# Side-chain replacements in an antibody Fv against a bacterial tetratricopeptide repeat protein

The target, a bacterial tetratricopeptide repeat protein: MVSKEDKLKLLVFYKKGLEFYMKREFDKASDYFSKCLEIDPDDGPSKVYLDRCKEYIVTPPPQDWDGVFEMKSK

The starting Fv, numbered sequentially along each chain: VH: EVQLLESGGGLVQPGGSLRLTCATSGFTFSDYSMSWVRQAPGKGLEWVSSYIVSSDFTYYADSVKGRFTISRDNSKSTLSLHMNSLRAEDSALYFCAKVGGPGQSPGPFDSWGQGTLVTVSS VL: DIQMTQSPSTLSASVGDRVTITCRASQSISKYLAWYQQKPGKAPKLLIYTASNLQSGVPSRFSGSGSGTEFTLTISSLQPDDFATYYCQHYYIPRYTFGQGTKVEIK

The predicted pose of the binder on its target:
């Protein structure tokens, strides 16, 4: 069961995850999104970003990437 | 060559404490996430705890949370597991394991130690 | 936690047989699945990572497949060295879970 305190902690981790994601630090971003999923395994946005981090660690986005578009092309 | 050597196991009474140490060599210790995995006699593998190198985050199996503490010492290239309030069900061979890639977390365990035996009995 | 269920628990086979072990996850783990081999008195050995990638030094008779919730380990022609216990493990998040194991025994 996710408490009010745990929900607030999730939001803090999620925000930090997004910050590292936009800096292209996908290993750190994935750590924060993984913490979100420890708190709430069903958090859809965290799953999406975690999966993107895992992909980008292997195949980084282009240098002109703006952080907004989903990377399906490469 | 990667080497992981666990120590600190032994016989302890219920409610007692032990400190396990994993001495490592053959890789840049500070670059890799590490885990403890245990195996009770005749039983399967059970993950216990992980230390995440990029964030210093820690994870614990529910069965040990609040009783066990994982830590690392980069200057000595050692991983530790402090075990408190030990129970009979904690009796197992405790393995130290290394995640395969630098900065990788989570990841598969590509190197394992031989284990150190913890026996909790009265 | 993500539960990993292996089948069968025990398998009897002869040298030369094709052996298939399955592993099911309680929720999608994408492809983040490893297979390990363990012999009595020894530490586990990584065989397969990311569902289908062969670890360096592992014989090509071992292969893995699957994604999402269903995964298989296949030994195309069982050798004497392959009688052991096999474990699957997810690594989708750093809260890892192993399957209960599959013991491959000589028939």
């Amino acid at each position: 069961m996710v408490s009010k305190e745990d929900k607030l902690k999730l939001l803090v981790f999620y925000k930090k995850g997004l910050e590292f994601y936009m800096k292209r630090e996908f290993d750190k971003a994935s750590d924060y999104f993984s913490k979100c999923l420890e708190i709430d395994p069903d958090d859809g946005p965290s799953k999406v970003y975690l999966d993107r981090c895992k992909e980008y660690i292997v195949t980084p986005p282009p240098q002109d990437w703006d952080g907004v578009f989903e990377m399906k092309s490469k | 060559e990667v080497q992981l050597l666990e120590s600190g196991g032994g016989l302890v009474q219920p409610g007692g404490s032990l400190r396990l140490t994993c001495a490592t060599s053959g890789f840049t210790f500070s670059d890799y996430s590490m885990s403890w995995v245990r195996q009770a006699p005749g039983k399967g593998l059970e993950w216990v705890s992980s230390y995440i190198v990029s964030s210093d985050f820690t994870y614990y199996a529910d069965s040990v949370k609040g009783r066990f503490t994982i830590s690392r010492d980069n200057s000595k290239s050692t991983l530790s597991l402090h075990m408190n309030s030990l129970r009979a069900e904690d009796s197992a061979l405790y393995f130290c394991a290394k995640v395969g890639g630098p900065g990788q977390s989570p990841g598969p365990f590509d190197s394992w130690g031989q284990g150190t035996l913890v026996t909790v009995s009265s | 936690d993500i539960q990993m269920t292996q089948s069968p628990s025990t398998l009897s086979a002869s040298v030369g047989d094709r052996v298939t072990i399955t592993c099911r996850a309680s929720q999608s783990i994408s492809k983040y699945l490893a297979w390990y081999q363990q012999k009595p008195g020894k530490a586990p050995k990584l065989l397969i990572y990311t569902a289908s990638n062969l670890q360096s030094g592992v014989p090509s008779r071992f292969s893995g497949s699957g994604s999402g919730t269903e995964f298989t380990l296949t030994i195309s022609s069982l050798q004497p060295d392959d009688f052991a216990t096999y474990y699957c493990q997810h690594y989708y998040i750093p809260r890892y879970t192993f399957g209960q194991g599959t013991k491959v025994e000589i028939k």

All structures and changes in binding were computed, and none was confirmed by measurement.

## VH I52M, S55D and Y59R with VL Y32F

This variant was predicted to bind far worse than the starting design, which remained the running best. VH Ser55 had hydrogen-bonded to target Asp31, with VH Ile52 grazing the same residue. VH Tyr59 had rested against target Lys35 and Glu38, and VL Tyr32 against target Lys54. The variant could not be placed reliably, so its contacts were unknown. Repulsion between the new aspartate and target Asp31 was one possible cause.

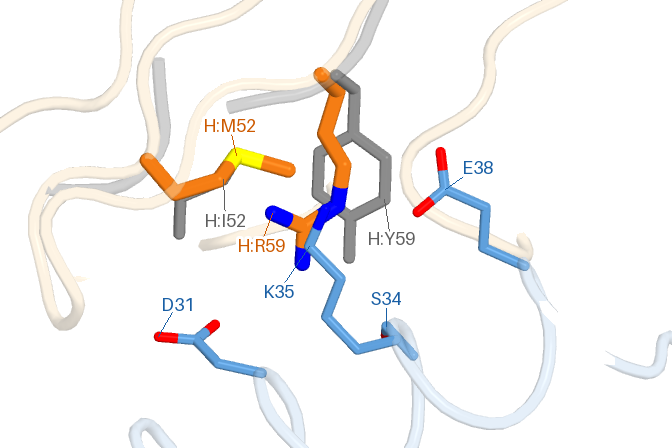
VH Y59R and I52M laid onto the earlier pose near target Asp31, Lys35 and Glu38, with old side chains gray, new ones orange and target residues blue. These views use one predicted model apiece and draw its polar contacts as dashes; a bond that most other predictions lack is treated as absent in the text.

## VH Q104K with VL I93T

In the presence of these replacements, predicted binding was enhanced, and both were carried into a new running best. VH Gln104 had lacked a steady partner, whereas lysine reached target Asp27, plausibly helped by their opposite charges. VH Ser105 also gained a hydrogen bond to that aspartate. The smaller VL Thr93 only brushed target Ser34 and Leu50, where isoleucine had sat firmly against Ser34, and VH Thr58 lost a backbone hydrogen bond to target Lys35. Neither replacement could be credited alone.

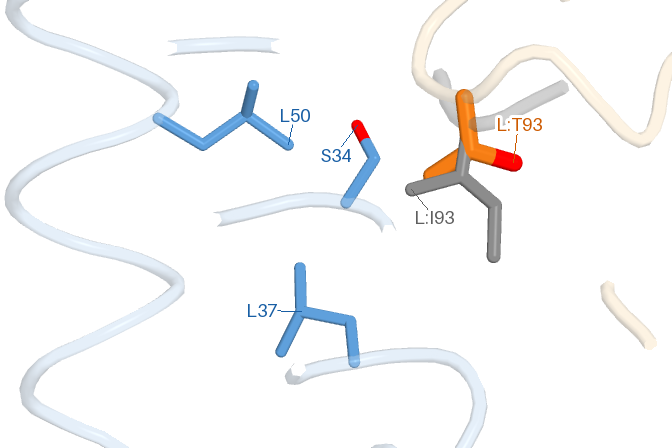
VL I93T beside target Ser34, Leu37 and Leu50.

## VH S55P with VL T93I

When this pair was evaluated against the running best, the prediction was strongly unfavorable. VH Pro55 lay against target Asp31 and Tyr32, but the serine's hydrogen bonds to Asp31 were gone, as proline has neither a hydroxyl nor a backbone NH to donate. The bonds from VH Ser54 to target Asp31 and VH Ser105 to target Asp27 vanished too. Restoring VL Ile93 left that position's light contacts unchanged, suggesting that the broken polar network mattered more.

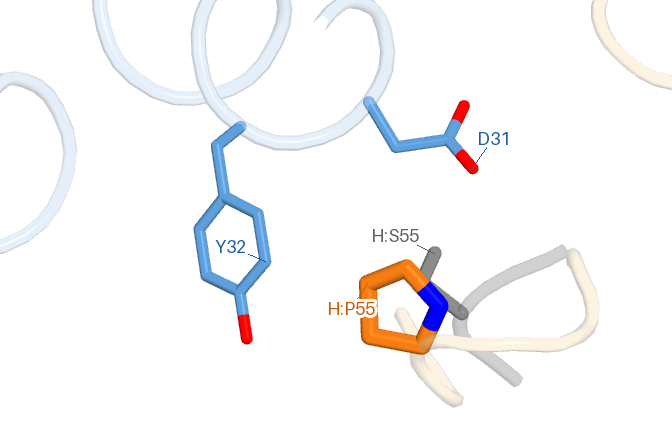
VH S55P beside target Asp31 and Tyr32.

## VH S54R with VL Y92R

With these two arginines, the Fv was expected to bind far less tightly. VH Ser54 had touched target Asp27 and hydrogen-bonded to Asp31. VL Tyr92 had lain across target Leu50, Asp51 and Lys54, hydrogen-bonding to the latter two. No dependable complex emerged for the variant. Arginine can look attractive near aspartates, but charge probably could not substitute for the fit of a small hydroxyl or a flat ring.

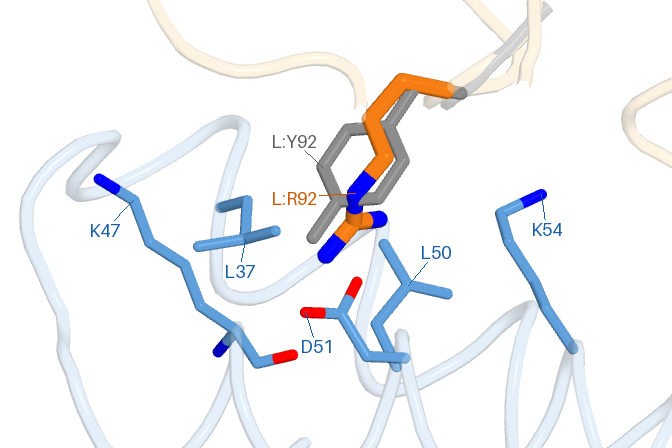
VL Y92R laid onto the earlier pose near target Leu50, Asp51 and Lys54.

## VH F57D and K104Y with VL Y32Q and P94H

The modelled result for this variant was far worse binding. VH Phe57 had nestled among target Asp31, Tyr32 and Lys35, while VH Lys104 had met target Asp27. VL Tyr32 had leaned on target Lys54, and VL Pro94 had skimmed target Ser34. The new arrangement was too uncertain to read. Removing two aromatic faces and putting an acid near target Asp31 may each have contributed.

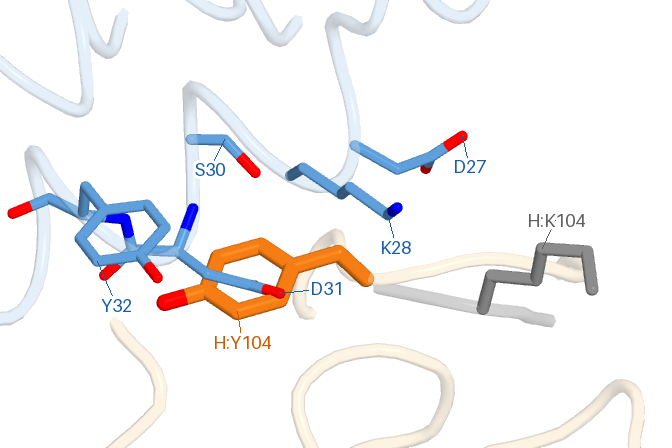
VH K104Y overlaid on the earlier pose near target Asp27, Lys28 and Asp31.

## VH S55T and F57I

In the presence of this pair, computed binding was greatly diminished. VH Thr55 kept a hydrogen bond to target Asp31 and added contact with Lys28 and Tyr32, but lost the serine's backbone bond. VH Ile57 touched the same residues as phenylalanine had. Meanwhile, VH Ser54 and Ser105 lost their hold on target Asp27. Both new side chains branch close to the backbone and may have shifted the loop, so apparently conservative replacements were not necessarily safe.

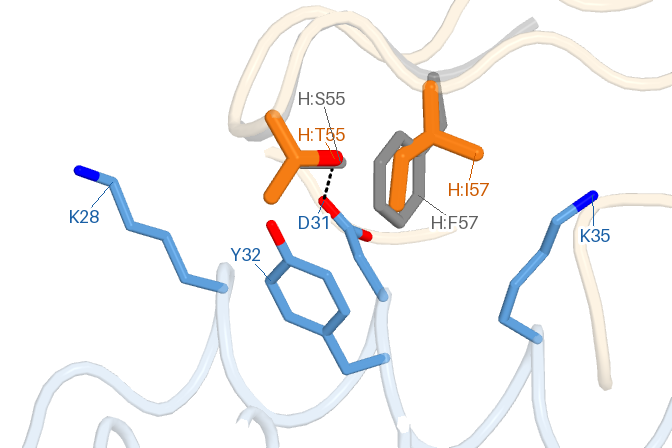
VH F57I and S55T among target Lys28, Asp31, Tyr32 and Lys35.

## VL Y92F

This replacement was evaluated alone, and its predicted effect was unfavorable. Phenylalanine preserved the contacts with target Leu50, Asp51 and Lys54, including the backbone hydrogen bond to Lys54, but lacked the hydroxyl that had bonded to Asp51. VL Ser30 and Tyr32 formed bonds to that aspartate instead, while VH Ser105 lost its bond to target Asp27. The tyrosine hydroxyl therefore seemed to supply something that the substitute donors could not.

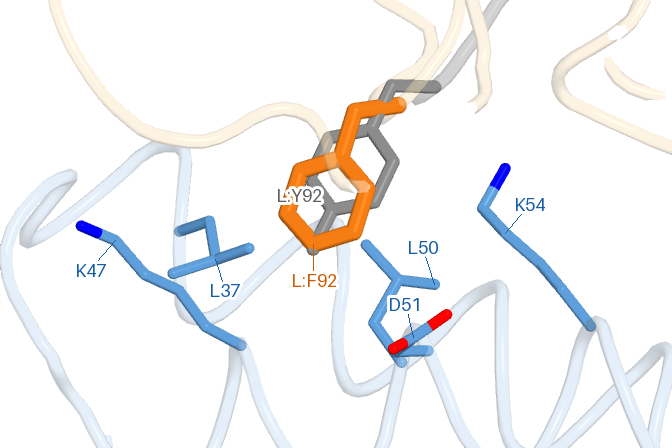
VL Y92F beside target Leu50, Asp51 and Lys54.

## VH I52V, T58S and S105I with VL T93R

With these replacements, the Fv was predicted to bind less tightly. VH Ile105 stayed against target Asp27 and reached Ile57, but gave up the serine's hydrogen bond. VL Arg93 met target Leu37 in place of threonine's faint contacts with Ser34 and Leu50. VH Val52 still only grazed target Asp31, and VH Ser58 gained a marginal touch on target Lys35. The added contacts brought no net benefit, and no single replacement could be blamed.

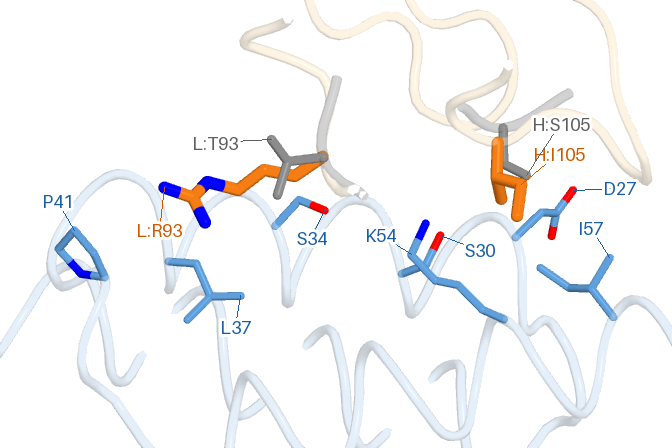
VH S105I and VL T93R with target Asp27, Ser34, Leu37 and Ile57.

## VH S54L and Y59D with VL Y92F and T93N

Here the prediction was far worse binding, with no trustworthy placement on the target. The variant removed the hydroxyls through which VH Ser54 and VL Tyr92 had bonded to target Asp31 and Asp51. It also put an acid where VH Tyr59 had lain beside target Glu38, a possible source of repulsion. VL Thr93 had made only light contact, and the asparagine's effect could not be separated from the rest.

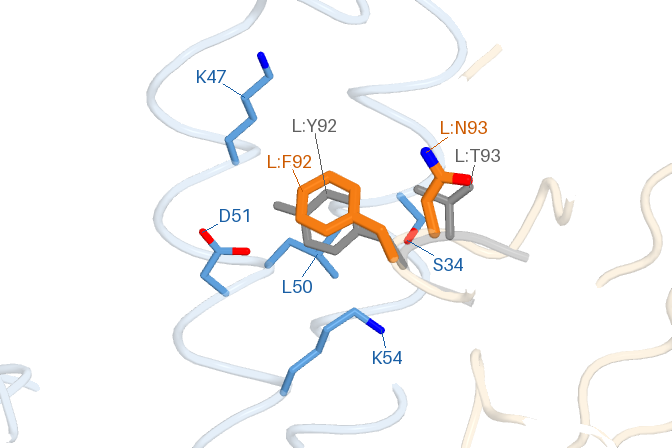
VL Y92F and T93N laid onto the earlier pose near target Ser34, Leu50, Asp51 and Lys54.

## VH S54G and P106R with VL Y92R and R95Y

In the presence of this set, modelled binding fell sharply. It removed the side chain of VH Ser54 from target Asp31, that of VL Tyr92 from the patch around target Asp51, and that of VL Arg95 from target Glu38. VH Pro106 had only skimmed target Asp31 and Lys54. The new contacts could not be established, but disturbing several well-matched pairs at once was a likely burden.

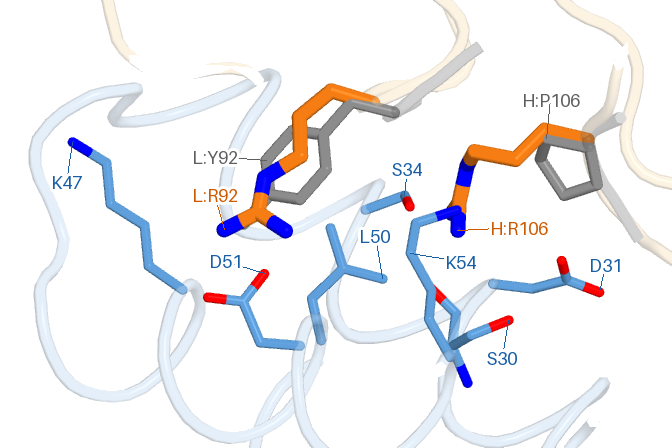
VL Y92R and VH P106R overlaid on the earlier pose near target Asp31, Leu50, Asp51 and Lys54.

## VL Y32K

Evaluated on its own, this replacement was computed to be strongly unfavorable. VL Tyr32 had rested against target Lys54, where an aromatic ring can accommodate both the hydrocarbon stem and the positive tip of a lysine. The variant had no reliable binding geometry. A reasonable inference was that it had exchanged a compatible surface for repulsion between like charges.

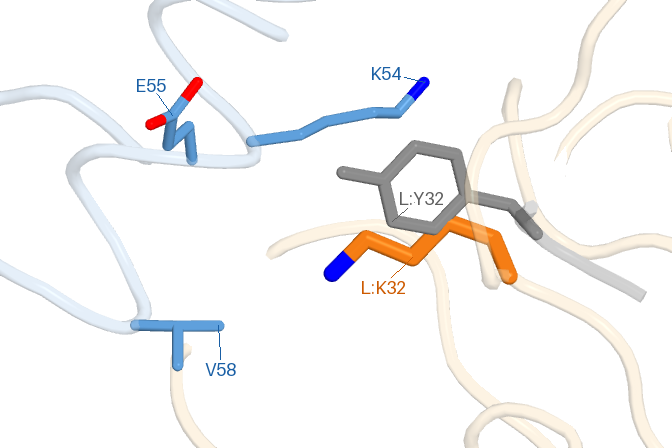
VL Y32K near target Lys54, Glu55 and Val58.

## VH I52Q, S54E, Y59D and S105H

With this combination, the Fv was expected to hold the target far less tightly. VH Ser54 and Ser105 had hydrogen-bonded to target Asp31 and Asp27, respectively, with VH Ile52 at the fringe and VH Tyr59 against target Lys35 and Glu38. No credible complex showed what took their place. Bringing two acids toward an already acidic surface, while enlarging both serines, may have spoiled charge and shape together.

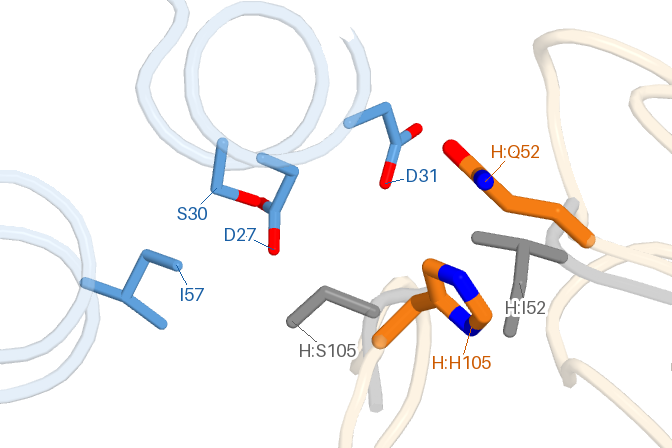
VH S105H and I52Q laid onto the earlier pose near target Asp27, Asp31 and Ile57.

## VH S55Y, F57W, Y59H and S105D

For this variant, predicted binding was far worse, and its position on the target was unresolved. Larger rings replaced VH Ser55, which had bonded to target Asp31, and VH Phe57, which had fitted alongside it. Histidine replaced VH Tyr59 beside target Lys35 and Glu38, and aspartate replaced the VH Ser105 that had bonded to target Asp27. Crowding and repulsion between acids were both plausible explanations.

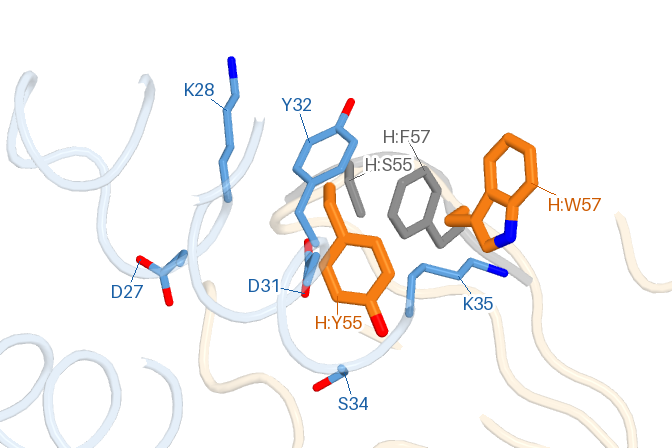
VH F57W and S55Y overlaid on the earlier pose near target Lys28, Asp31, Tyr32 and Lys35.

## VH S105G

In the presence of VH S105G, computed binding was enhanced, and this variant became the running best. Glycine gave up the serine's hydrogen bond to target Asp27 and scarcely touched it, but neighboring VH Lys104 gained a backbone hydrogen bond to the same aspartate. Glycine permits backbone angles that other residues disfavor, so it may have let the loop present its main chain more comfortably.

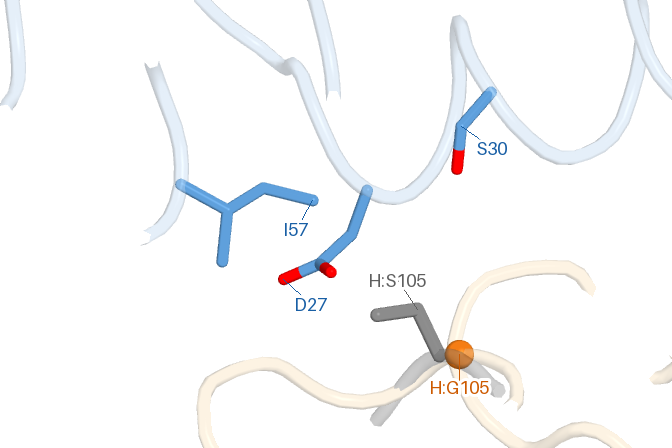
VH S105G near target Asp27, Ser30 and Ile57.

## VH V99T, P106V and F109L with VL P94N

These replacements were evaluated together, and the prediction was favorable, so all were carried forward. VL Pro94 had merely brushed target Ser34. Asparagine, whose amide can both donate and accept hydrogen bonds, settled against that serine and bonded to target Asp31 and Ser34, with a backbone bond to Ser34 as well. VH positions 99 and 109 had no steady target contact before or after, and VH Val106 grazed target Lys54 as proline had.

Elsewhere, VH Pro102 gained contact with target Ile57, VL Thr93 met target Leu37, and VL Tyr91 formed a backbone hydrogen bond to target Lys54, while VH Tyr59 left target Glu38. The asparagine offered the most visible explanation, although the VH replacements may have helped by reshaping their loop.

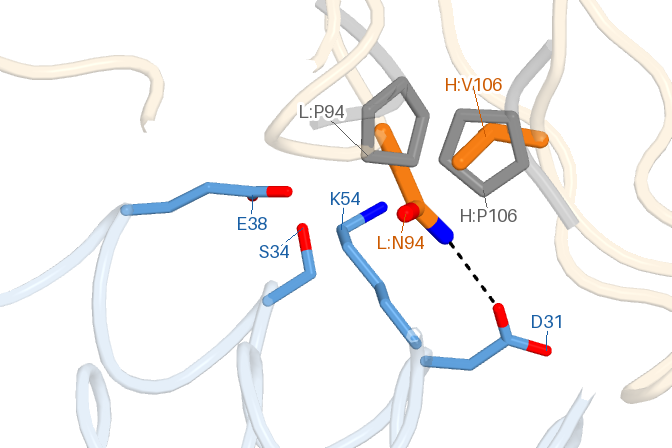
VL P94N and VH P106V with target Asp31, Ser34, Glu38 and Lys54.

## The resulting design and what the target favored

The best design combined VH V99T, Q104K, S105G, P106V and F109L with VL I93T and P94N. It was predicted to bind far better than the start, through a confidently modelled interface.

Its sequence: VH: EVQLLESGGGLVQPGGSLRLTCATSGFTFSDYSMSWVRQAPGKGLEWVSSYIVSSDFTYYADSVKGRFTISRDNSKSTLSLHMNSLRAEDSALYFCAKTGGPGKGVGPLDSWGQGTLVTVSS VL: DIQMTQSPSTLSASVGDRVTITCRASQSISKYLAWYQQKPGKAPKLLIYTASNLQSGVPSRFSGSGSGTEFTLTISSLQPDDFATYYCQHYYTNRYTFGQGTKVEIK

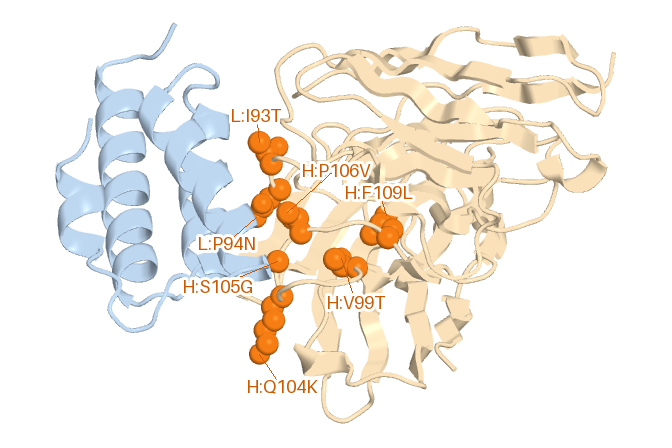
The whole final complex, with the target pale blue, the binder pale orange and side chains that differ from the start as orange spheres.

Around target Asp27 and Asp31, the predictions favored compact hydrogen-bond donors: serines at VH 54 and 55, asparagine at VL 94, which also engaged target Ser34, and the backbone of VH Lys104 next to a glycine. They favored keeping VH Phe57 against target Asp31, Tyr32 and Lys35, although that position was never varied alone.

Along target Leu50 to Glu55, the preferred design had tyrosines at VL 32 and 92, their rings against target Lys54 and their hydrogen bonds reaching target Glu55 and Asp51. Basic VL Lys31 and Arg95 met target Glu55 and Glu38, while VH Pro102 covered the nonpolar target Ile57 and Val58.

The predictions disfavored lysine at VL 32 and loss of the hydroxyl at VL 92, each on its own. They also went against combinations that put acids near target Asp27, Asp31 or Glu38, or bulky, branched or rigid residues at VH 54 and 55.